The target is the bacterial tRNA threonylcarbamoyladenosine biosynthesis protein TsaE.

Target sequence: MSSITSTSAEETVAHGQTVAATLRRGDVLALSGELGAGKTHFVKGLAAGLGAPVSVTSPTFTLIHEYAGGRLPLYHFDFYRLDDADAALRIGLDEYLFGDGVCVIEWAEKFPALLPPHTRWLRFTHRDDGARVIEESPAP

Starting nanobody, numbered sequentially along its chain: QVQLQESGGGLVQAGGSLRLSCVASGRTISNYSTVWFRQAPGKERKFVAAIADDVTDYAESVKGRFTISRDNAKNTVHLQMNSLKPEDTAVYYCHSLNFGERRAYWGKGTQVTVSS

Backbone model:
């Protein structure tokens, strides 16, 4: 429940690796914040920290990417292009939330009432000096 | 086995109000995400509103008119529907996502009919 300041994509990836060590089956990470604030770099860190032997890419257009092969399956969502909660449920959000891995959701603040109460919320902020701040926060 | 029961539907004239209730038997609803959906005849089911703890979401078509709320003491979620329009006519379903059990539940639905 802390805040860190990142000055590079590499530092953001490293923080994702640190958070990955804390993940358990059924965990949900909700990432909020502006475009370009480092959310996808953080997910690269999560996947690396879980030991997944895959490349992480943004699922903005594909909506869901699944990364297998590590300590836990990682299910990577992006809500940016979803118009309503119906769309999230139609792509099977509940099936993944009830599944055997970890869900990480970019733009999760669009539909917060669909997420479990144990969801960890991380807010990504881009400062004027170019640094990025990543902090745990309450649900929006 | 959890059962969800909707109530409060009925016939109302445009501009009127109804209050729907969703009651869960056997489990506290306060630890669930509860979603109201509606389905008009021959149409796909559509999201209306959701509540989890103190967090709420609404479909754009109902914002400002509908209010979702939770009464933990009665294990009930309510949907207050004001300024009703004929296009709100549908069967309204309560849907619960129980994250502890990792299960979802559906109610049987309650009919809302709004006459012009």
């Amino acid at each position: 429940m802390s805040s860190i300041t990142s000055t590079s994509a590499e530092e953001t990836v490293a923080h994702g690796q640190t958070v990955a060590a804390t993940l358990r089956r059924g965990d949900v990470l909700a990432l909020s914040g502006e475009l370009g604030a480092g959310k996808t770099h953080f997910v690269k860190g999560l996947a690396a920290g879980l030991g997944a032997p895959v490349s992480v890419t943004s699922p903005t257009f594909t909506l869901i990417h699944e990364y297998a092969g590590g300590r836990l399956p990682l299910y990577h969502f992006d809500f940016y292009r979803l118009d309503d909660a119906d769309a999230a449920l139609r792509i099977g959000l509940d099936e993944y939330l009830f599944g055997d891995g970890v869900c990480v959701i970019e733009w999760a603040e669009k539909f917060p009432a669909l997420l479990p109460p144990h969801t960890r919320w991380l807010r990504f902020t881009h400062r004027d000096d170019g640094a990025r701040v990543i902090e745990e926060s309450p649900a929006p | 086995q959890v059962q969800l029961q909707e109530s409060g539907g009925g016939l109302v004239q445009a501009g009127g109000s109804l209050r729907l209730s969703c009651v869960a038997s056997g489990r506290t609803i306060s630890n669930y995400s509860t979603v109201w959906f509606r389905q008009a005849p021959g149409k796909e089911r559509k999201f209306v509103a959701a509540i989890a703890d103190d967090v709420t979401d609404y479909a754009e078509s109902v914002k400002g008119r509908f209010t979702i709320s939770r009464d933990n003491a009665k294990n009930t979620v309510h949907l207050q529907m004001n300024s009703l329009k004929p296009e709100d006519t549908a069967v309204y379903y309560c849907h619960s996502l129980n994250f502890g059990e990792r299960r979802a539940y559906w109610g049987k639905g309650t009919q809302v009919t709004v006459s012009s």

All structures and outcomes here are computed predictions, not measurements.

What happens with R to V at position 102, in the binder's CDR3?

Result: A large predicted loss. R102 lies against target F98 and hydrogen bonds to the backbone of target F98 and G99, whereas the mutant cannot be placed reliably. Short, branched valine may fit this spot poorly.

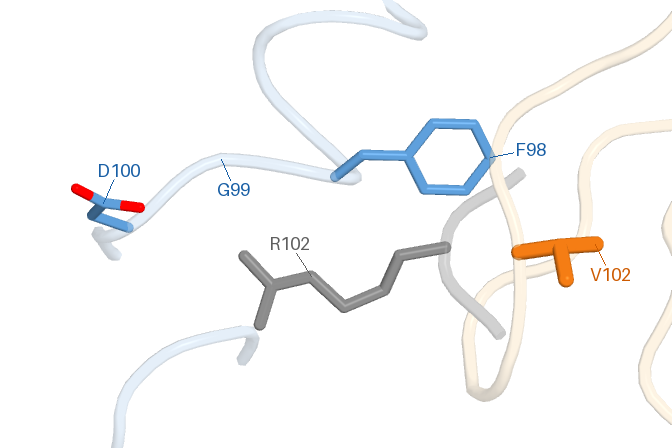
R to V at position 102, with the old side chain gray, the new one orange and target F98, G99 and D100 blue. Each close-up shows one of several predicted models, with close polar atoms joined by dashes; the discussion ignores those that don't recur across predictions.

How does F to K at position 99, also in CDR3, fare?

Result: The model finds this mutant much less likely to bind. Binder F99 rests on a hydrophobic patch of target L97, F98, L115, P116 and P117. With lysine no dependable complex emerges, probably because burying a charge there is costly.

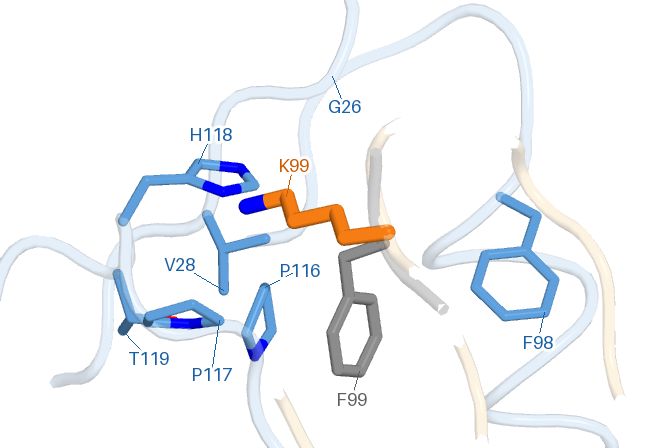
F to K at position 99, laid onto the earlier design's pose, near target F98, P116 and P117.

What about N to I at position 31, in CDR1, with F to Y at position 99?

Result: A predicted loss. Binder N31 only grazes target P117, while F99 covers the hydrophobic patch, and the mutant's placement is uncertain. Tyrosine's hydroxyl may be unwelcome on that surface, but either swap could be responsible.

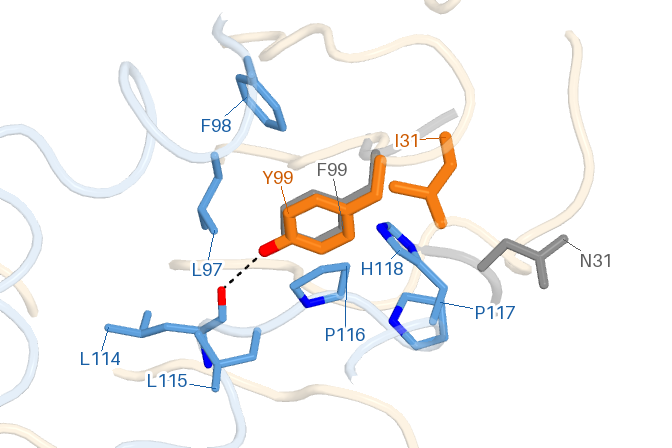
N to I at position 31 and F to Y at position 99, with target F98, L115 and P117.

What comes of A to L at position 52, in CDR2, with F to W at position 99?

Result: A predicted gain, and this mutant becomes the incumbent. L52 keeps alanine's contact with target A113 and also reaches P117. W99 holds the whole patch that phenylalanine covered and adds target L114. Both larger side chains plausibly bury more nonpolar surface, though neither can be credited alone.

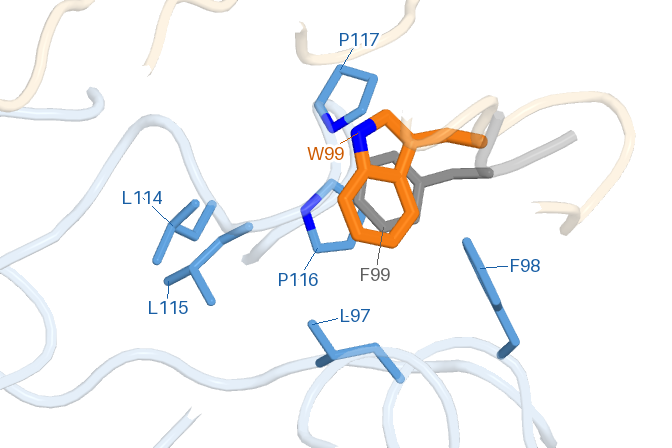
F to W at position 99, among target L97, F98 and L114 through P117.

How does CDR3 take L to E at position 97 and A to V at position 104?

Result: Binding becomes far less likely, by the model. Binder L97 sits against target D94 and F98, and A104 just brushes F98. The mutant has no trustworthy placement. A glutamate beside the acidic D94 is the likelier cause, although the swaps are not separated.

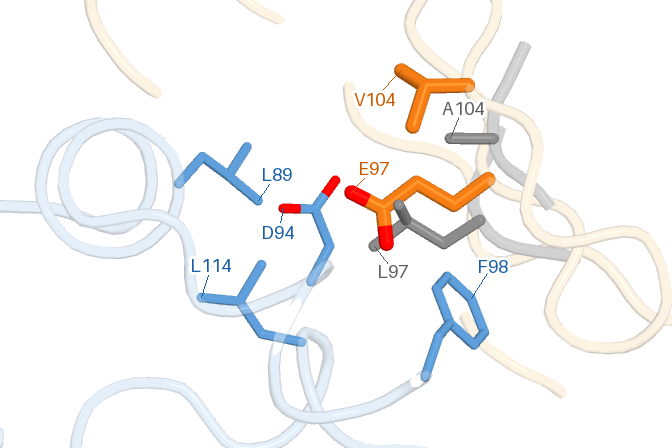
L to E at position 97 and A to V at position 104, with target L89, D94 and F98.

What does V to I at position 55, in CDR2, do?

Result: The mutant is more likely to bind, by the model, and replaces the incumbent. Isoleucine touches the same target residues as valine, P112 and A113. Its extra carbon may fill the space against them more snugly.

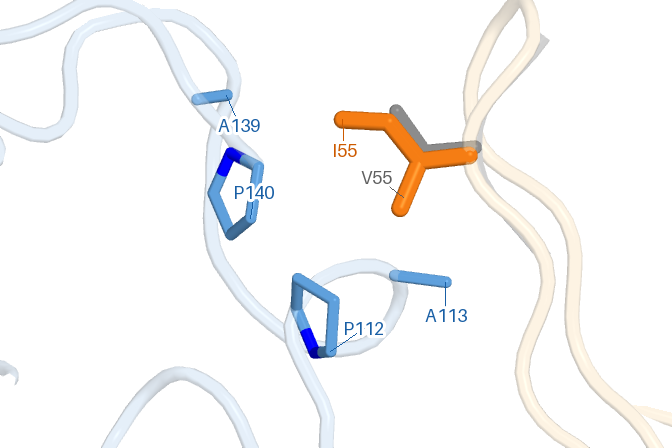
V to I at position 55, beside target P112 and A113.

What follows from A to I at position 50 and T to M at position 56, in CDR2, plus R to K at position 103, in CDR3?

Result: A large predicted loss. I50 presses on target A113 and L114, which alanine only skims, while positions 56 and 103 stay marginal. Binder F47 gains contact with target D86, but binder D57 loses its contacts with target F111 and A113, including a hydrogen bond to the A113 backbone. Bulk at position 50 may push D57 away.

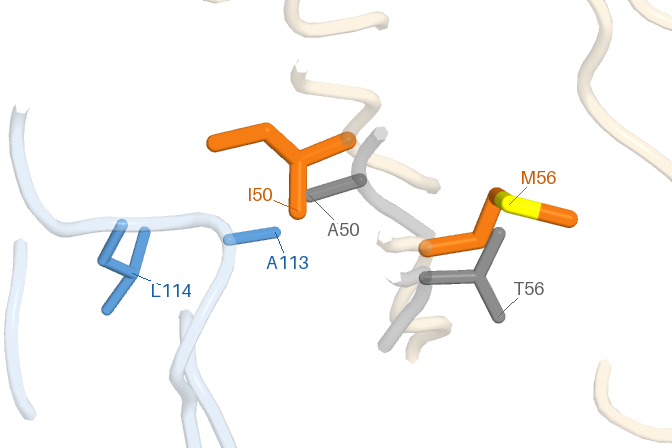
A to I at position 50 and T to M at position 56, with target A113 and L114.

And A to L at position 50 with Y to W at position 58, both in CDR2?

Result: The model makes binding much less likely. In the incumbent, A50 lightly touches target A113 and L114, and Y58 grazes target D84. The mutant finds no convincing pose, perhaps because one or both sites lack room for a larger side chain.

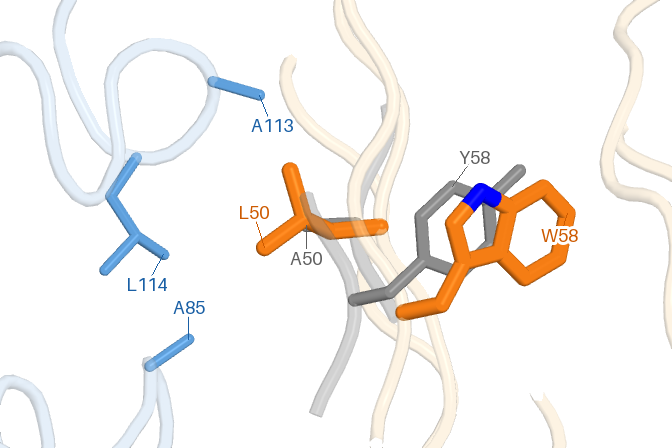
A to L at position 50 and Y to W at position 58, with target A85, A113 and L114.

What is the effect of I to F at position 29 and S to T at position 33, in CDR1, with E to L at position 101, in CDR3?

Result: A predicted gain, so all three swaps pass into the incumbent. T33 keeps serine's hydrogen bond to the backbone of target A113, and positions 29 and 101 have no lasting target contact before or after. The contacts do not explain the gain.

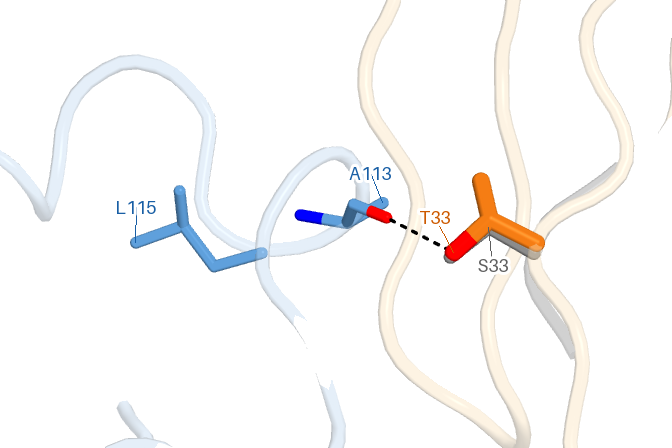
S to T at position 33, near target A113 and L115.

How do L to I at position 97 and N to D at position 98 work out in CDR3?

Result: This pair is less likely to bind, by the model. Binder I97 still meets target F98 but loses leucine's contact with D94, and binder D98 gives up asparagine's faint touch on target F98. Either change could contribute.

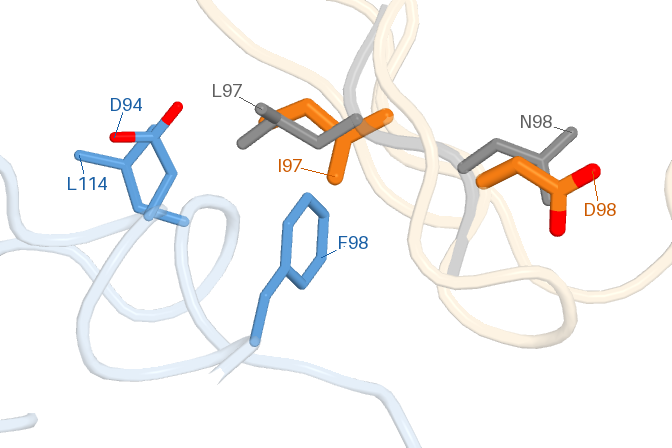
L to I at position 97 and N to D at position 98, with target D94, F98 and L114.

What about D to E at position 54, in CDR2?

Result: The prediction is essentially unchanged, and the incumbent stays. Neither residue holds a steady contact with the target, so a longer side chain of the same charge presumably matters little.

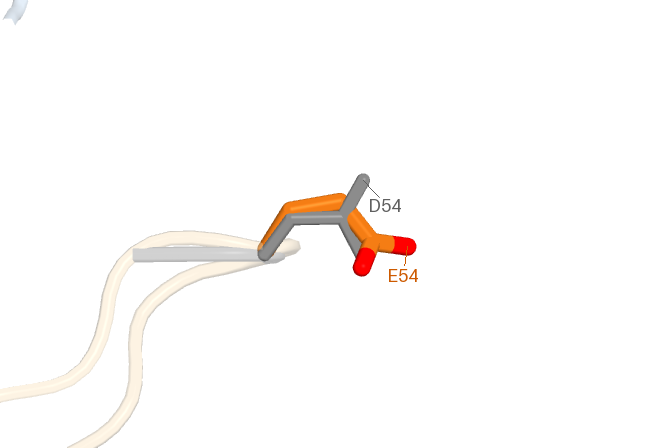
D to E at position 54, with no target residue close enough to draw.

What does D to N at position 53, next door, bring?

Result: A predicted tie, and the swap is not kept. Neither side chain engages the target consistently, which suggests that the interface does not depend on this negative charge.

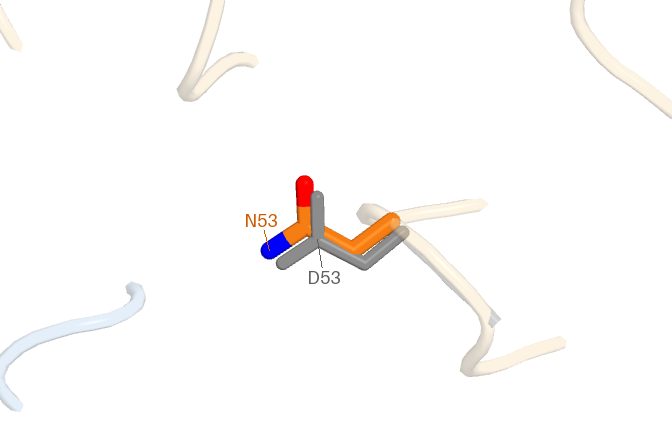
D to N at position 53, with no target residue near enough to show.

Where do T to S at position 33 and W to K at position 99 lead?

Result: To a large predicted loss. The incumbent's T33 bonds to the backbone of target A113 and its W99 spans the hydrophobic patch, but the mutant cannot be placed with confidence. Serine makes that same bond in earlier designs, so suspicion falls on lysine, which also fares badly alone.

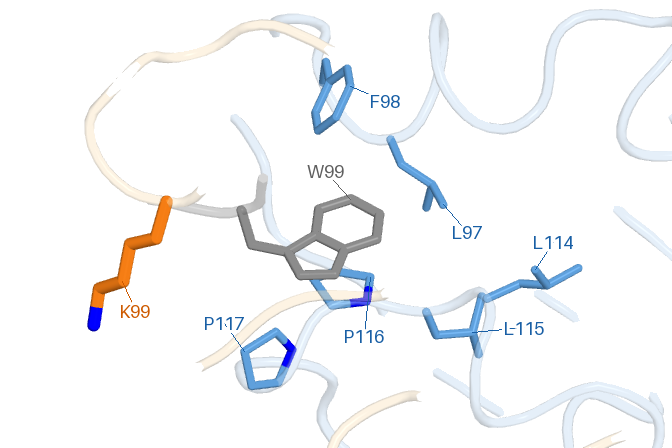
W to K at position 99, laid onto the earlier design's pose, with target L97, F98 and L114 through P117.

How does L to I at position 97 fare by itself?

Result: Binding is less likely, by the model. Contact with target F98 again survives while that with D94 disappears. Isoleucine is about as hydrophobic as leucine but branches nearer the backbone, so shape appears to matter here.

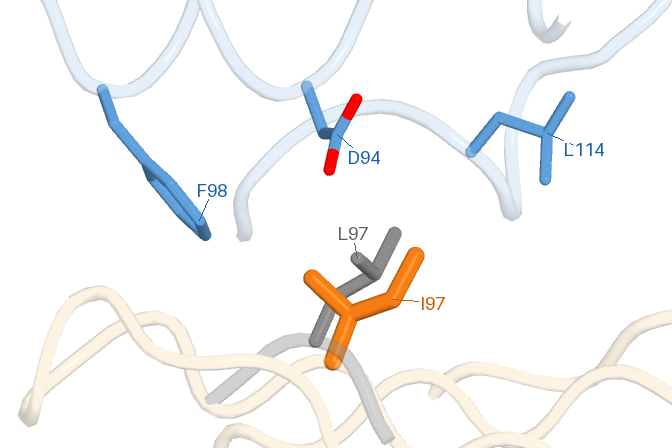
L to I at position 97, beside target D94, F98 and L114.

What happens with L to G at position 52, D to E at position 54 and N to D at position 98?

Result: The predicted loss is large. L52 leans on target A113 and P117, whereas glycine hardly reaches A113. Position 54 remains out of steady contact, and position 98 still brushes target F98. Elsewhere, binder D57 loses target F111 and its hydrogen bond to A113. Binder F37 gains target D86, and binder K46 is no longer near the like-charged target R90, but these do not compensate. Removing leucine's side chain seems the likeliest cause.

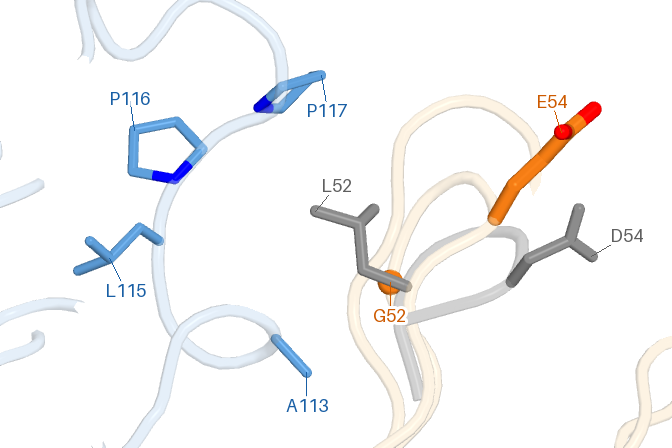
L to G at position 52 and D to E at position 54, with target A113 and P117.

What comes of R to N at position 102?

Result: The model sees about the same chance of binding, and the incumbent keeps arginine. Asparagine stays against target F98 without the hydrogen bonds to the F98 and G99 backbone. Those bonds look dispensable in this design, so valine's earlier loss may reflect its shape, its lack of polarity or the different background.

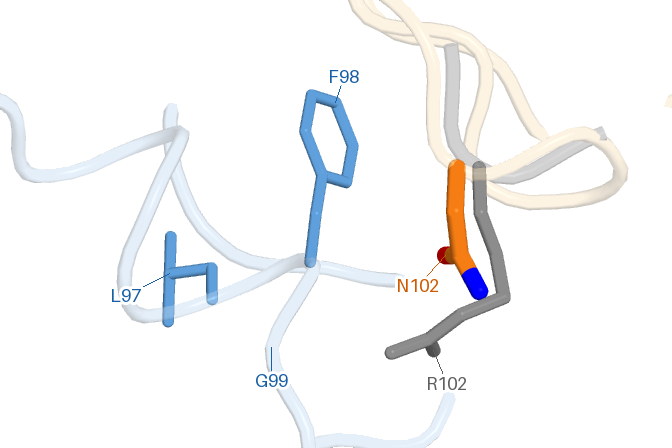
R to N at position 102, near target L97, F98 and G99.

And Y to N at position 58?

Result: No appreciable predicted change, so tyrosine remains. Neither residue makes a lasting target contact in this design, and the aromatic ring seems to add little.

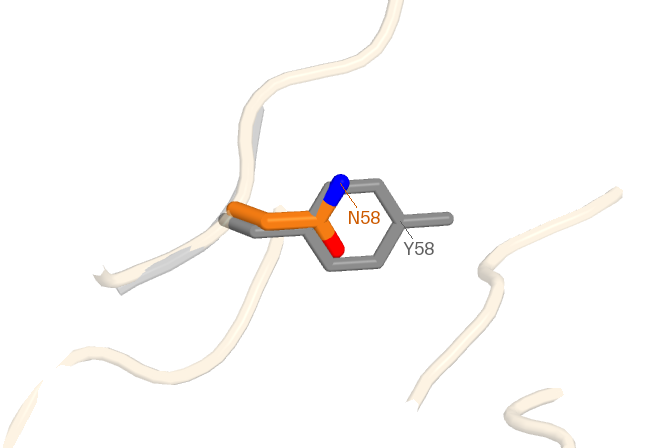
Y to N at position 58, with no target residue within drawing range.

Which design comes out best overall? It combines F29, T33, L52, I55, W99 and L101. By the model it is far more likely to bind than the starting nanobody, and its interface is predicted with confidence.

Final sequence: QVQLQESGGGLVQAGGSLRLSCVASGRTFSNYTTVWFRQAPGKERKFVAAILDDITDYAESVKGRFTISRDNAKNTVHLQMNSLKPEDTAVYYCHSLNWGLRRAYWGKGTQVTVSS

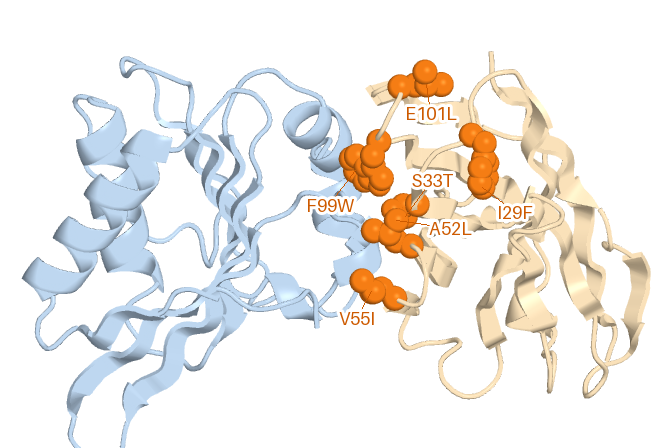
The whole final complex, with the target pale blue, the binder pale orange and side chains that differ from the start as orange spheres.

What does this target want from a binder? The predictions favor a large aromatic residue at binder position 99, tryptophan in the best design, over target L97, F98 and L114 through P117. They favor leucine at binder position 97, against target D94 and F98, and sizeable aliphatic residues at positions 52 and 55, around target P112, A113 and P117.

The favored design also hydrogen bonds to the backbone of target A113 through a small hydroxyl residue at position 33 and through D57, while framework F37 and F47 cover target L89 and A85. Position 102 accepts arginine or asparagine against target F98, and positions 53, 54 and 58 tolerate the single swaps tried.

The predictions argue against lysine at position 99, isoleucine at 97 and valine at 102. Less certainly, because these come with other swaps, they also disfavor glutamate at 97, tyrosine at 99, glycine at 52 and bulky residues at 50.